A minibinder for a DUF3189 family protein

A tyrosine, its broad ring tipped with a hydroxyl, stood on a largely nonpolar helix of our target, a DUF3189 family protein from Halanaerobiaceae. That helix and the neighbouring loops and strands formed the site. Every structure and every change in binding here came from prediction, not measurement.

The target sequence: MIWEMGLNWLSNTNFQRSVKLSIIFCCQEMSLLSYFAVEAYLHQSCKPSYEEIMTVIEEKYTIMNKPAAGELIRLTNNTYLLEVKKYYEIVRKALIGYNKIFTNDCKIVFLNLNKYENYLIKTGYFLKKLKLNYLSKKIITYGLKYSAAELLKQSWKLET

The starting binder, 63 residues long: DSDDDDDFDLDDFDLDEDQKAAAEALKEALEAELANASKDDADALRIHLKALFKDLKKQRKKR

Co-folded model of the target and the binder:
């Protein structure tokens, strides 16, 4: 049940009163890394293992449509995933300013996922561009093992 | 095209005077960031920020 809900996190919060920005996962590019961090967060009560998360996202990763840059992906009532490209600091300022206009006194927690993209993960994304999807998936999975412990730790620190 | 549209336009929201002042301050801060960036970065960033504010506007209207 929870894992199927996690696979459809875009539809997780259909009936919201307002856009409330409490937690924003920021990635330079939508990737298996961003999906890993999001799944670790959405299922933090279960404290899923690296292997449990990777099983779910390996299937979903190959199917997911990439949203346009600047488009917020709603994960819960108040949490989002956003592709920020190389403009993290300026986009962060924009969102803080927006939030002050409408929601006063609400802090936004930003998790910048770019710092967890290691060389292996980036190599895997290049292989995917060459249509070498099996090798890409294997190399990204291996690269994520290097970042997984810290990603889990950071994602589990975030309130739900 | 940007001459006809306000890139960071929040006019569709029913803003009170304090909110209007905050929106104008945000607009000025973002334009200052764009002025400090290279031309290529400023062009790409403006497109990115415009899409972001458009999406934020769309999500609020769905309520």
């Amino acid at each position: 049940m929870i894992w199927e809900m996690g696979l459809n996190w875009l539809s997780n919060t259909n009936f919201q009163r307002s856009v409330k920005l409490s937690i924003i996962f920021c990635c330079q590019e939508m990737s298996l890394l961003s999906y890993f961090a999001v799944e670790a967060y959405l299922h933090q009560s279960c404290k899923p293992s690296y292997e449990e998360i990777m099983t779910v996202i390996e299937e979903k990763y190959t199917i997911m449509n990439k949203p346009a840059a600047g488009e917020l992906i709603r994960l819960t009532n108040n949490t989002y995933l956003l592709e920020v490209k190389k403009y993290y600091e300026i986009v962060r300022k924009a969102l803080i300013g927006y939030n002050k206009i409408f929601t006063n006194d609400c802090k936004i927690v930003f998790l910048n996922l770019n710092k967890y993209e290691n060389y292996l993960i980036k190599t895997g994304y290049f292989l995917k561009k060459l249509k070498l999807n099996y090798l890409s998936k294997k190399i990204i999975t291996y690269g994520l093992k290097y970042s997984a412990a810290e990603l889990l730790k950071q994602s589990w620190k975030l309130e739900t | 095209d940007s001459d006809d549209d306000d890139d960071f336009d929040l006019d569709d929201f029913d803003l009170d005077e304090d909110q209007k002042a905050a929106a104008e301050a945000l607009k000025e801060a973002l334009e200052a960031e764009l002025a400090n960036a290279s031309k290529d970065d400023a062009d790409a960033l403006r497109i990115h920020l415009k899409a972001l504010f458009k999406d934020l506007k769309k999500q609020r209207k769905k309520r």

The tyrosine was the target's Tyr98. The binder laid two helices across the site, reaching that ring with Phe53 and Leu56. Every replacement was made in the binder, on the running best, which at first was the starting design.

Round 1. Introduced into the running best, p.Gln19Tyr produced a large predicted loss in binding. Gln19, in the binder's first helix, had rested against the target's Ile101 and hydrogen-bonded to its backbone. The variant could not be placed reliably, perhaps because a rigid ring could not reproduce the slender amide's bond.

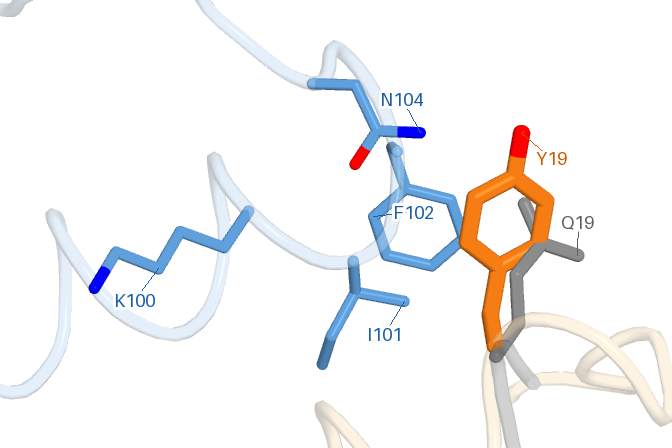
The replacement p.Gln19Tyr, overlaid on the earlier pose near Ile101 and Phe102, with the old side chain gray, the new one orange and target residues blue. Throughout, dashed lines are the polar contacts of just the one model drawn; the text follows the consensus of the predictions, so the two can differ.

Round 2. Where p.Lys62Glu was made, predicted affinity climbed sharply. Lys62, late in the second helix, had no lasting partner, whereas glutamate grazed the target's Arg17. Elsewhere, the binder's Ala23 gained contact with the target's Ile101, and its Phe53 with Ala94. A negative charge plausibly suited the nearby arginine, though so faint a touch hardly explained the whole gain. This variant became the running best.

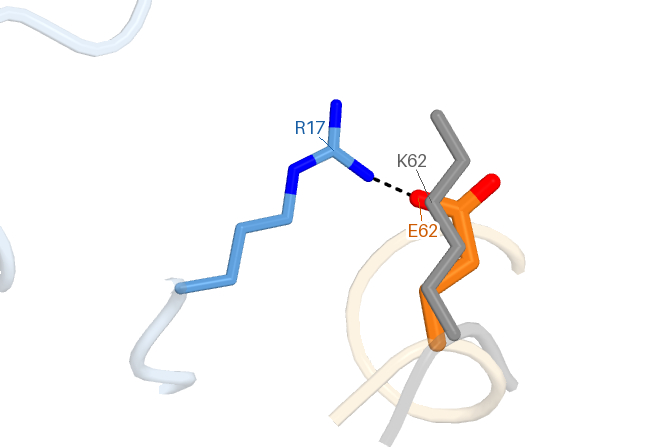
The replacement p.Lys62Glu beside the target's Arg17.

Round 3. Setting p.Leu52Pro against the running best, the predicted advantage lay heavily with the running best. Leu52, in the second helix, had nestled among the target's Leu72, Leu82 and Leu95. Proline offers less reach and lacks the backbone hydrogen a helix needs, and either shortcoming might explain why no dependable complex emerged.

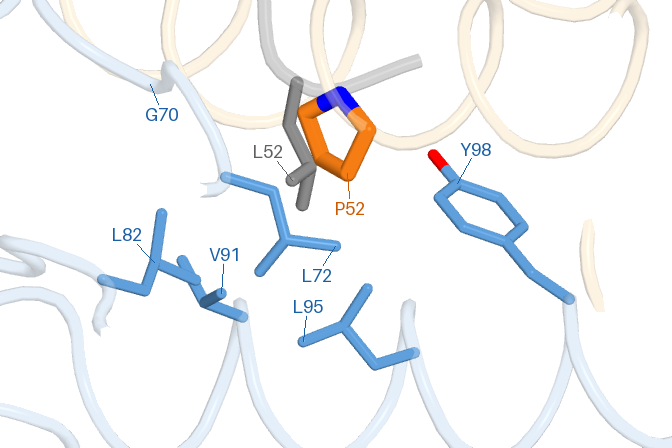
The replacement p.Leu52Pro with the target's Leu72, Leu82 and Leu95.

Round 4. The mutant p.Gln19Val was classed as strongly affinity-reducing in the prediction. Its position on the target was uncertain. Valine has no side-chain group to bond with the backbone of the target's Ile101. With both a larger and a smaller residue faring poorly, the glutamine's amide seemed the likely asset.

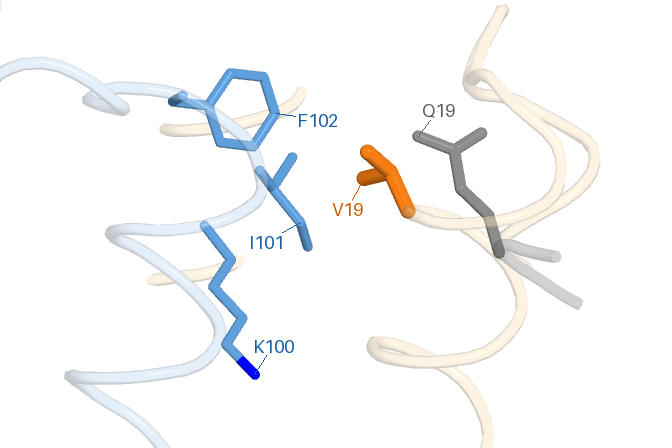
The replacement p.Gln19Val near the target's Lys100, Ile101 and Phe102.

Round 5. Relative to the running best, p.Leu45Ile with p.Leu52Ala made the predicted interaction much weaker. Leu45, in the second helix, had lain against the target's Tyr87 and Ile90, while Leu52 filled the leucine cluster. No convincing arrangement remained. Alanine probably left that cluster underfilled, but the two replacements were not separated.

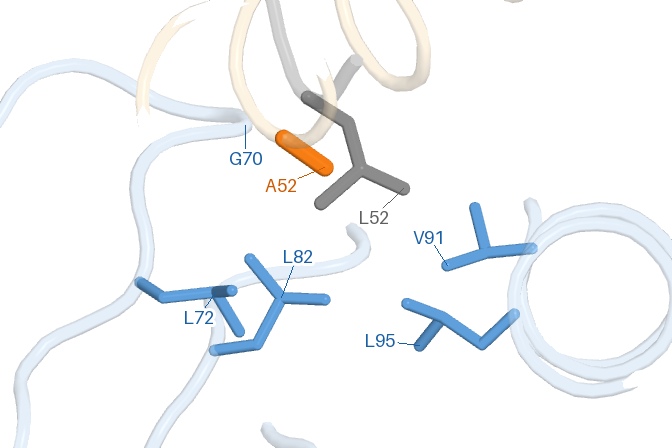
The replacement p.Leu52Ala, overlaid on the earlier pose among the target's Leu72, Leu82 and Leu95.

Round 6. The variant with p.Ala22Phe, p.Leu56Ala and p.Gln59Leu was predicted to bind far less tightly than the running best. Ala22 had touched the target's Ile101, Leu56 had met its Leu21, Leu72 and Tyr98, and Gln59 had only skimmed its surface. The binder found no clear placement. A ring might have crowded the space alanine occupied, though any of the three could have contributed.

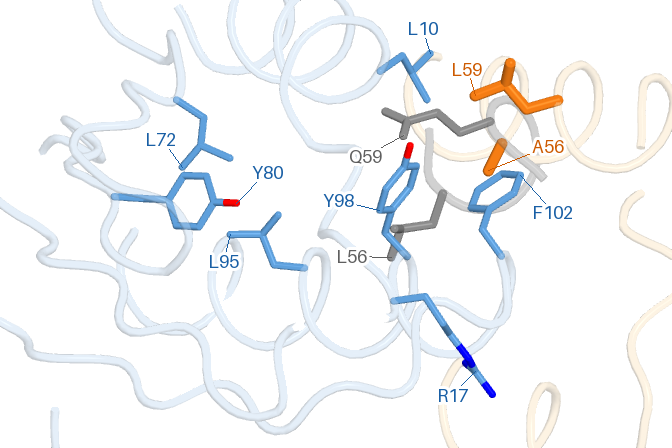
The replacements p.Leu56Ala and p.Gln59Leu near the target's Leu72, Tyr80 and Tyr98.

Round 7. Introduced together, p.Glu33Phe, p.Lys57Phe and p.Gln59Tyr produced a steep loss in predicted binding. Glu33, in the first helix, had leaned on the target's Ile90 and formed a salt bridge with its Lys93; the other two had contributed little contact. The modelled complex became unreliable. Phenylalanine could not keep that charge pair, which was one possible cause among several.

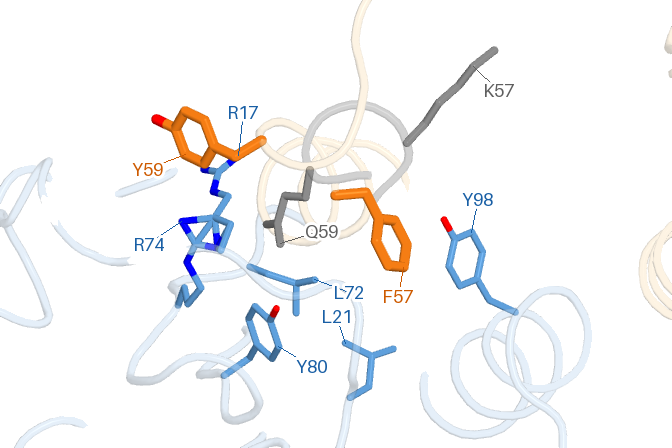
The replacements p.Lys57Phe and p.Gln59Tyr, overlaid on the earlier pose near the target's Arg17, Tyr80 and Tyr98.

Round 8. Where p.Ala44Ile, p.Leu52His and p.Arg63Tyr were made, predicted affinity fell a long way. Ala44 had sat against the target's Tyr87, and the terminal Arg63 had no regular partner. No trustworthy pose resulted. A polar histidine seemed ill suited to the three target leucines around binder position 52, although its effect was not isolated.

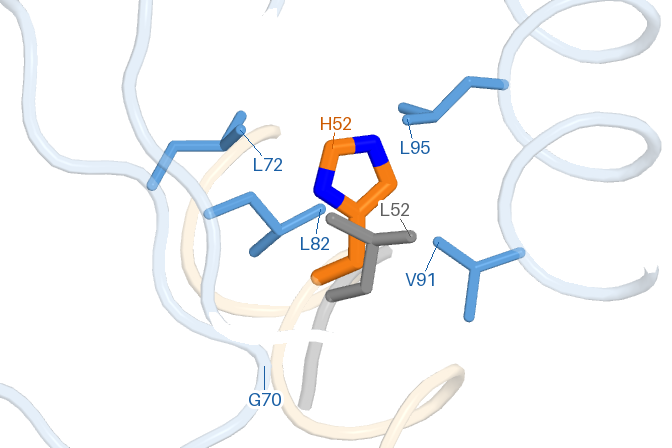
The replacement p.Leu52His, overlaid on the earlier pose among the target's Leu72, Leu82 and Leu95.

Round 9. Comparing p.Leu30Phe plus p.Phe53Trp with the running best, the prediction gave the running best a wide advantage. Leu30 and Phe53, one from each helix, had both touched the target's Ala94, and Phe53 also met its Tyr98. Enlarging both may have overfilled their shared space, but the variant's placement was too doubtful to show it.

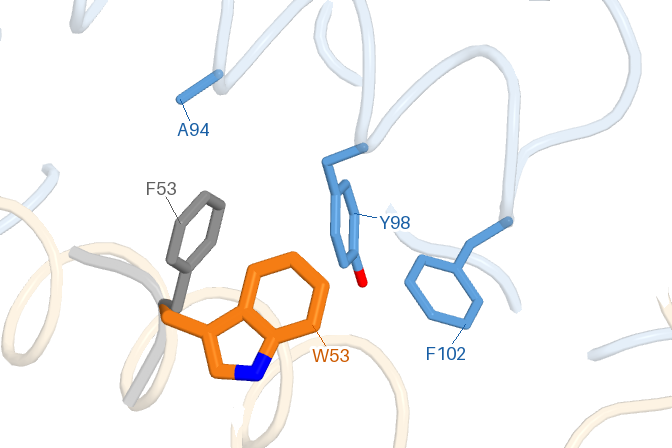
The replacement p.Phe53Trp near the target's Ala94, Tyr98 and Phe102.

Round 10. The mutant p.Leu45Phe was predicted to be severely affinity-reducing. Leucine had fitted against the target's Tyr87 and Ile90, whereas phenylalanine yielded no credible complex. Both are hydrophobic, so the difficulty was probably the size and flat shape of the ring.

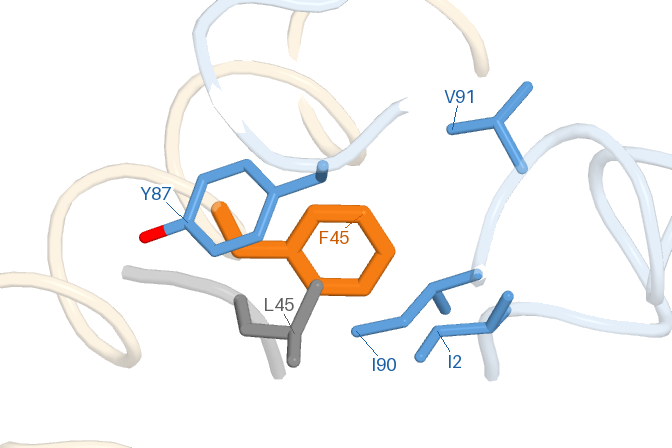
The replacement p.Leu45Phe with the target's Tyr87, Ile90 and Val91.

Round 11. Relative to the running best, p.Leu30Met, p.Leu56Phe and p.Arg60Tyr made the modelled interaction far weaker. Leu30 had covered the target's Ala94, while Leu56 and Arg60 both lay against its Tyr98, the arginine also reaching its Val19 and Phe102. The binder's location became uncertain. Two new rings might have crowded that tyrosine, though the methionine could not be cleared.

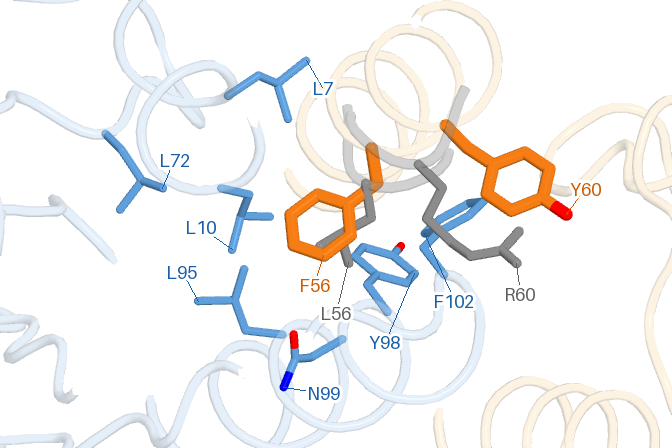
The replacements p.Leu56Phe and p.Arg60Tyr near the target's Leu72, Tyr98 and Phe102.

Round 12. The p.Leu26Asp variant was predicted to bind much less tightly than the running best. Leu26, in the first helix, had covered the target's Gly97, where the absence of a side chain leaves room for a nonpolar neighbour. Aspartate gave no reliable pose, presumably because burying a charge there was costly.

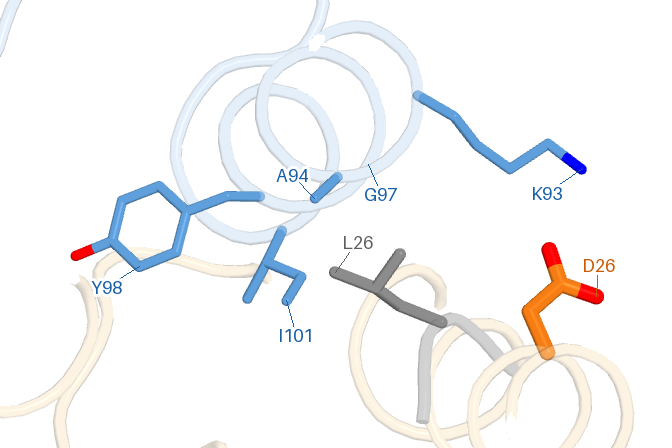
The replacement p.Leu26Asp, overlaid on the earlier pose near the target's Ala94, Gly97 and Ile101.

Round 13. Introduced into the running best, p.Leu49Met produced a large loss in computed binding. Leu49, in the second helix, had only brushed the target's Ile90, Val91 and Ala94, yet with methionine the binder could not be convincingly positioned. Those slight contacts did not explain the result.

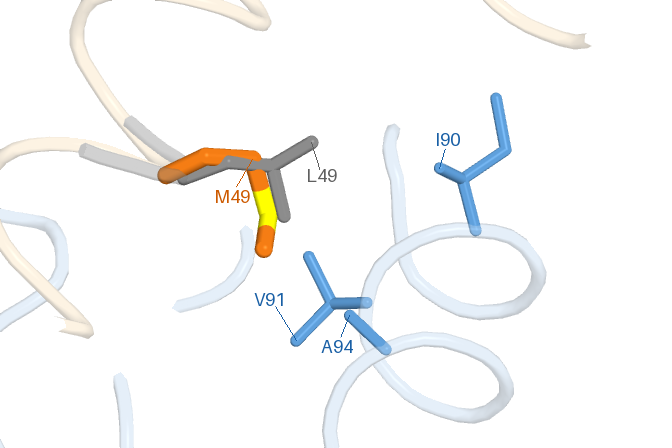
The replacement p.Leu49Met, overlaid on the earlier pose near the target's Ile90, Val91 and Ala94.

Round 14. Where p.Gln19Met, p.Leu30Phe and p.Ala44Phe were made, predicted affinity dropped steeply. The binding arrangement was again unresolved. Methionine lacked the amide that had bonded to the target's Ile101, and rings replaced smaller side chains facing its Ala94 and Tyr87. The loss agreed with earlier rounds at position 19, without singling it out.

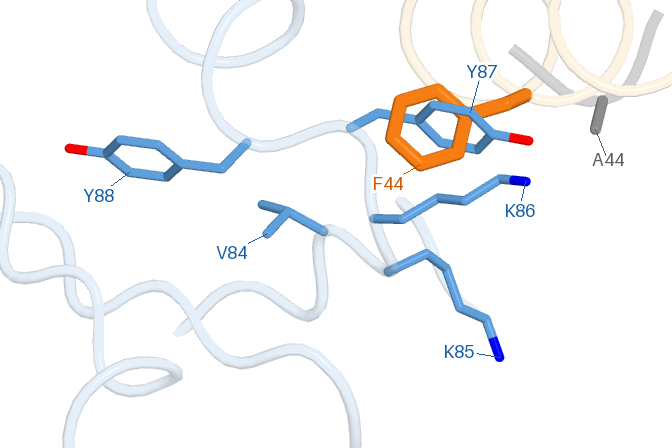
The replacement p.Ala44Phe, overlaid on the earlier pose near the target's Val84, Lys86 and Tyr87.

Round 15. Setting p.Leu15Ala, p.Asp55Thr and p.Leu56Ala against the running best, the predicted advantage went to the variant. Thr55 kept the hydrogen bond to the backbone of the target's Leu72 and now packed against that residue as well as Glu71. Removing a negative charge beside that glutamate plausibly eased repulsion. Ala56 retained only the target's Tyr98, and Ala15, in a loop, scarcely reached its Phe102.

Elsewhere, the binder's Gln19 gained the target's Phe102, Leu26 gained Ile101, and Asp41 bonded to Tyr87, while some packing was lost, including Leu52 on the target's Leu72. No replacement could claim sole credit, but Ala56, also present in round 6, was evidently tolerable in this company. All three were carried forward.

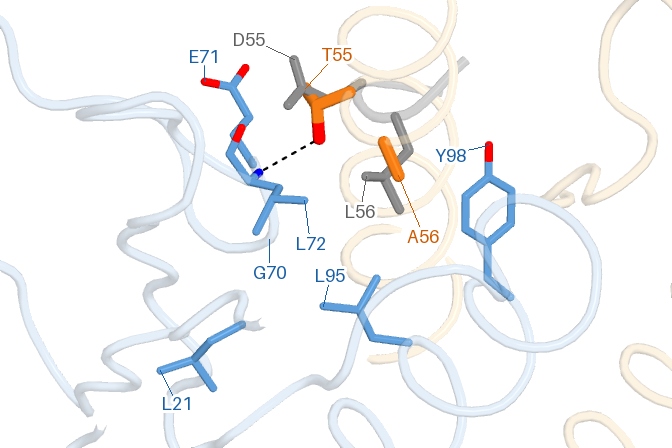
The replacements p.Asp55Thr and p.Leu56Ala with the target's Glu71, Leu72 and Tyr98.

Round 16. The mutant combining p.Leu10Met, p.Asp12Gly and p.Leu26Arg was classed as strongly affinity-reducing by prediction. In the binder's opening loop, Leu10 had made only glancing contact, while Asp12 had hydrogen-bonded to the target's Tyr98. Leu26 had covered its Gly97 and Ile101. No dependable pose survived. A charge at position 26 was again suspect, as was the missing aspartate.

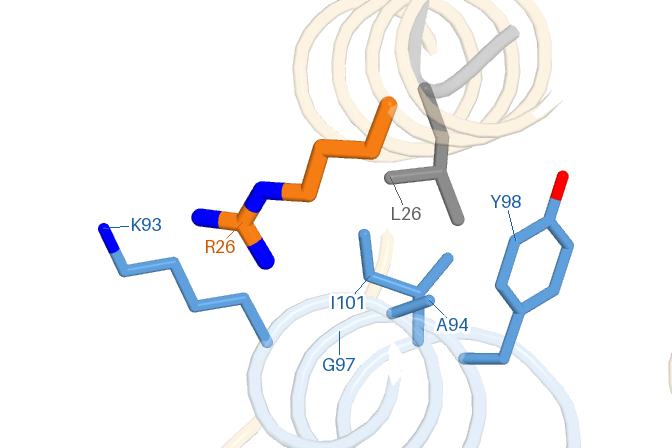
The replacement p.Leu26Arg near the target's Gly97, Tyr98 and Ile101.

Round 17. Relative to the running best, p.Asp12Leu, p.Leu30Phe and p.Leu52Ile made the predicted interaction much weaker. Phe30 spread onto the target's Ile90 and Lys93, and Ile52 reached its Val91. However, Leu12 lost the hydrogen bond to the target's Tyr98, position 52 lost its backbone bond with the target's Gly70, and the binder's Asp41 let go of Tyr87. Broader packing apparently did not repay the lost bonds, whichever replacement was responsible.

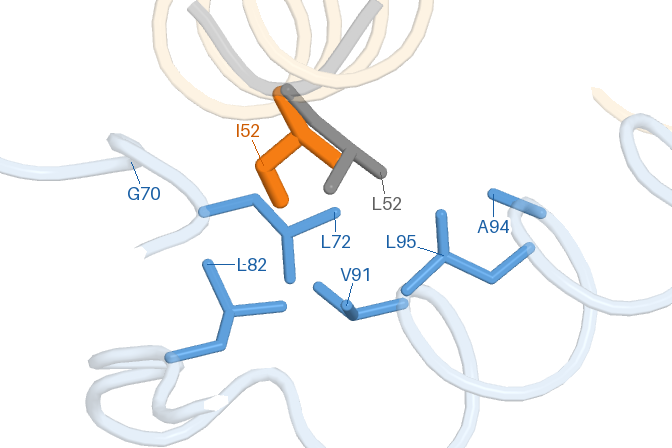
The replacement p.Leu52Ile among the target's Gly70, Leu82, Val91 and Leu95.

Round 18. The variant with p.Ala37Tyr and p.Leu45Ile was predicted to bind more tightly than the running best. Ala37, in the loop between the helices, had no steady partner, but tyrosine reached the target's Ile90. Ile45 kept leucine's contacts with the target's Tyr87 and Ile90. The binder's Leu34 also gained Ile90, Leu49 settled on the target's Val91, and Lys57 formed a backbone-mediated bond with its Tyr98. Fuller burial of Ile90 was a plausible reason, though neither replacement was tested alone. Both were kept.

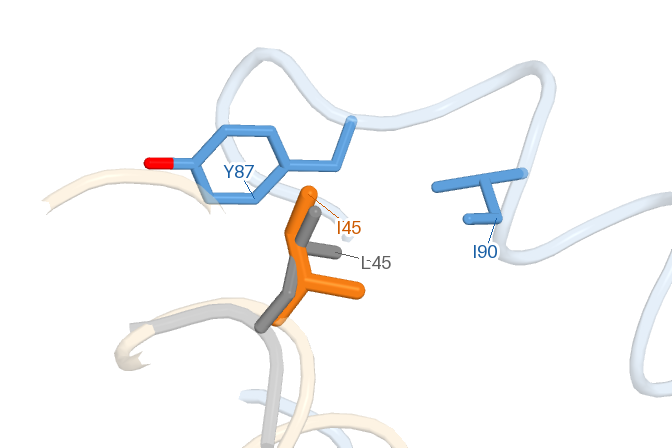
The replacement p.Leu45Ile against the target's Tyr87 and Ile90.

That variant was the overall best, with a confidently modelled interface and far better predicted binding than the start. It carried p.Leu15Ala, p.Ala37Tyr, p.Leu45Ile, p.Asp55Thr, p.Leu56Ala and p.Lys62Glu.

Its sequence: DSDDDDDFDLDDFDADEDQKAAAEALKEALEAELANYSKDDADAIRIHLKALFKTAKKQRKER

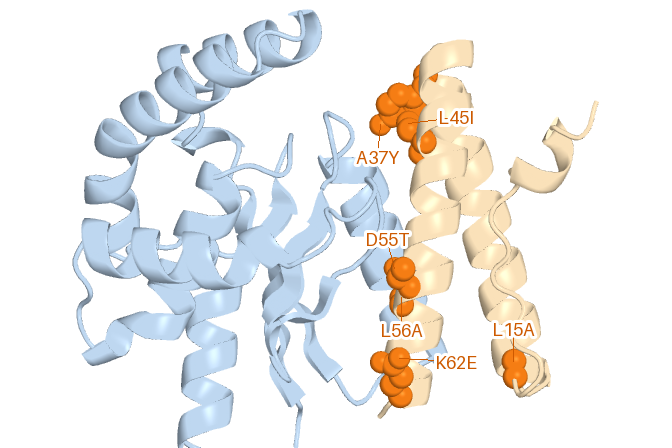
The whole final complex, with the target pale blue, the binder pale orange and side chains differing from the start as orange spheres.

So what did this target want? The predictions favored aliphatic side chains along its nonpolar surface: binder Leu26 over the target's Gly97 and Ile101, Leu30 on Ala94, Ile45 against Tyr87 and Ile90, Leu49 on Val91, and Leu52 against Leu82 and Leu95. The best design also set Phe53 and a small Ala56 against the target's Tyr98, and Tyr37 on its Ile90.

Around that core, they favored Gln19 and Thr55 bonding to the backbones of the target's Ile101 and Leu72, and glutamate over lysine at binder position 62. The binder's Glu33 and Asp41 remained paired with the target's Lys93 and Lys86.

They argued against losing the amide at binder position 19, a charge at 26, a ring at 45, methionine at 49 and proline at 52. Less certainly, since those replacements came in groups, they discouraged an acid facing the target's Glu71 and extra aromatic bulk where the helices already fitted closely.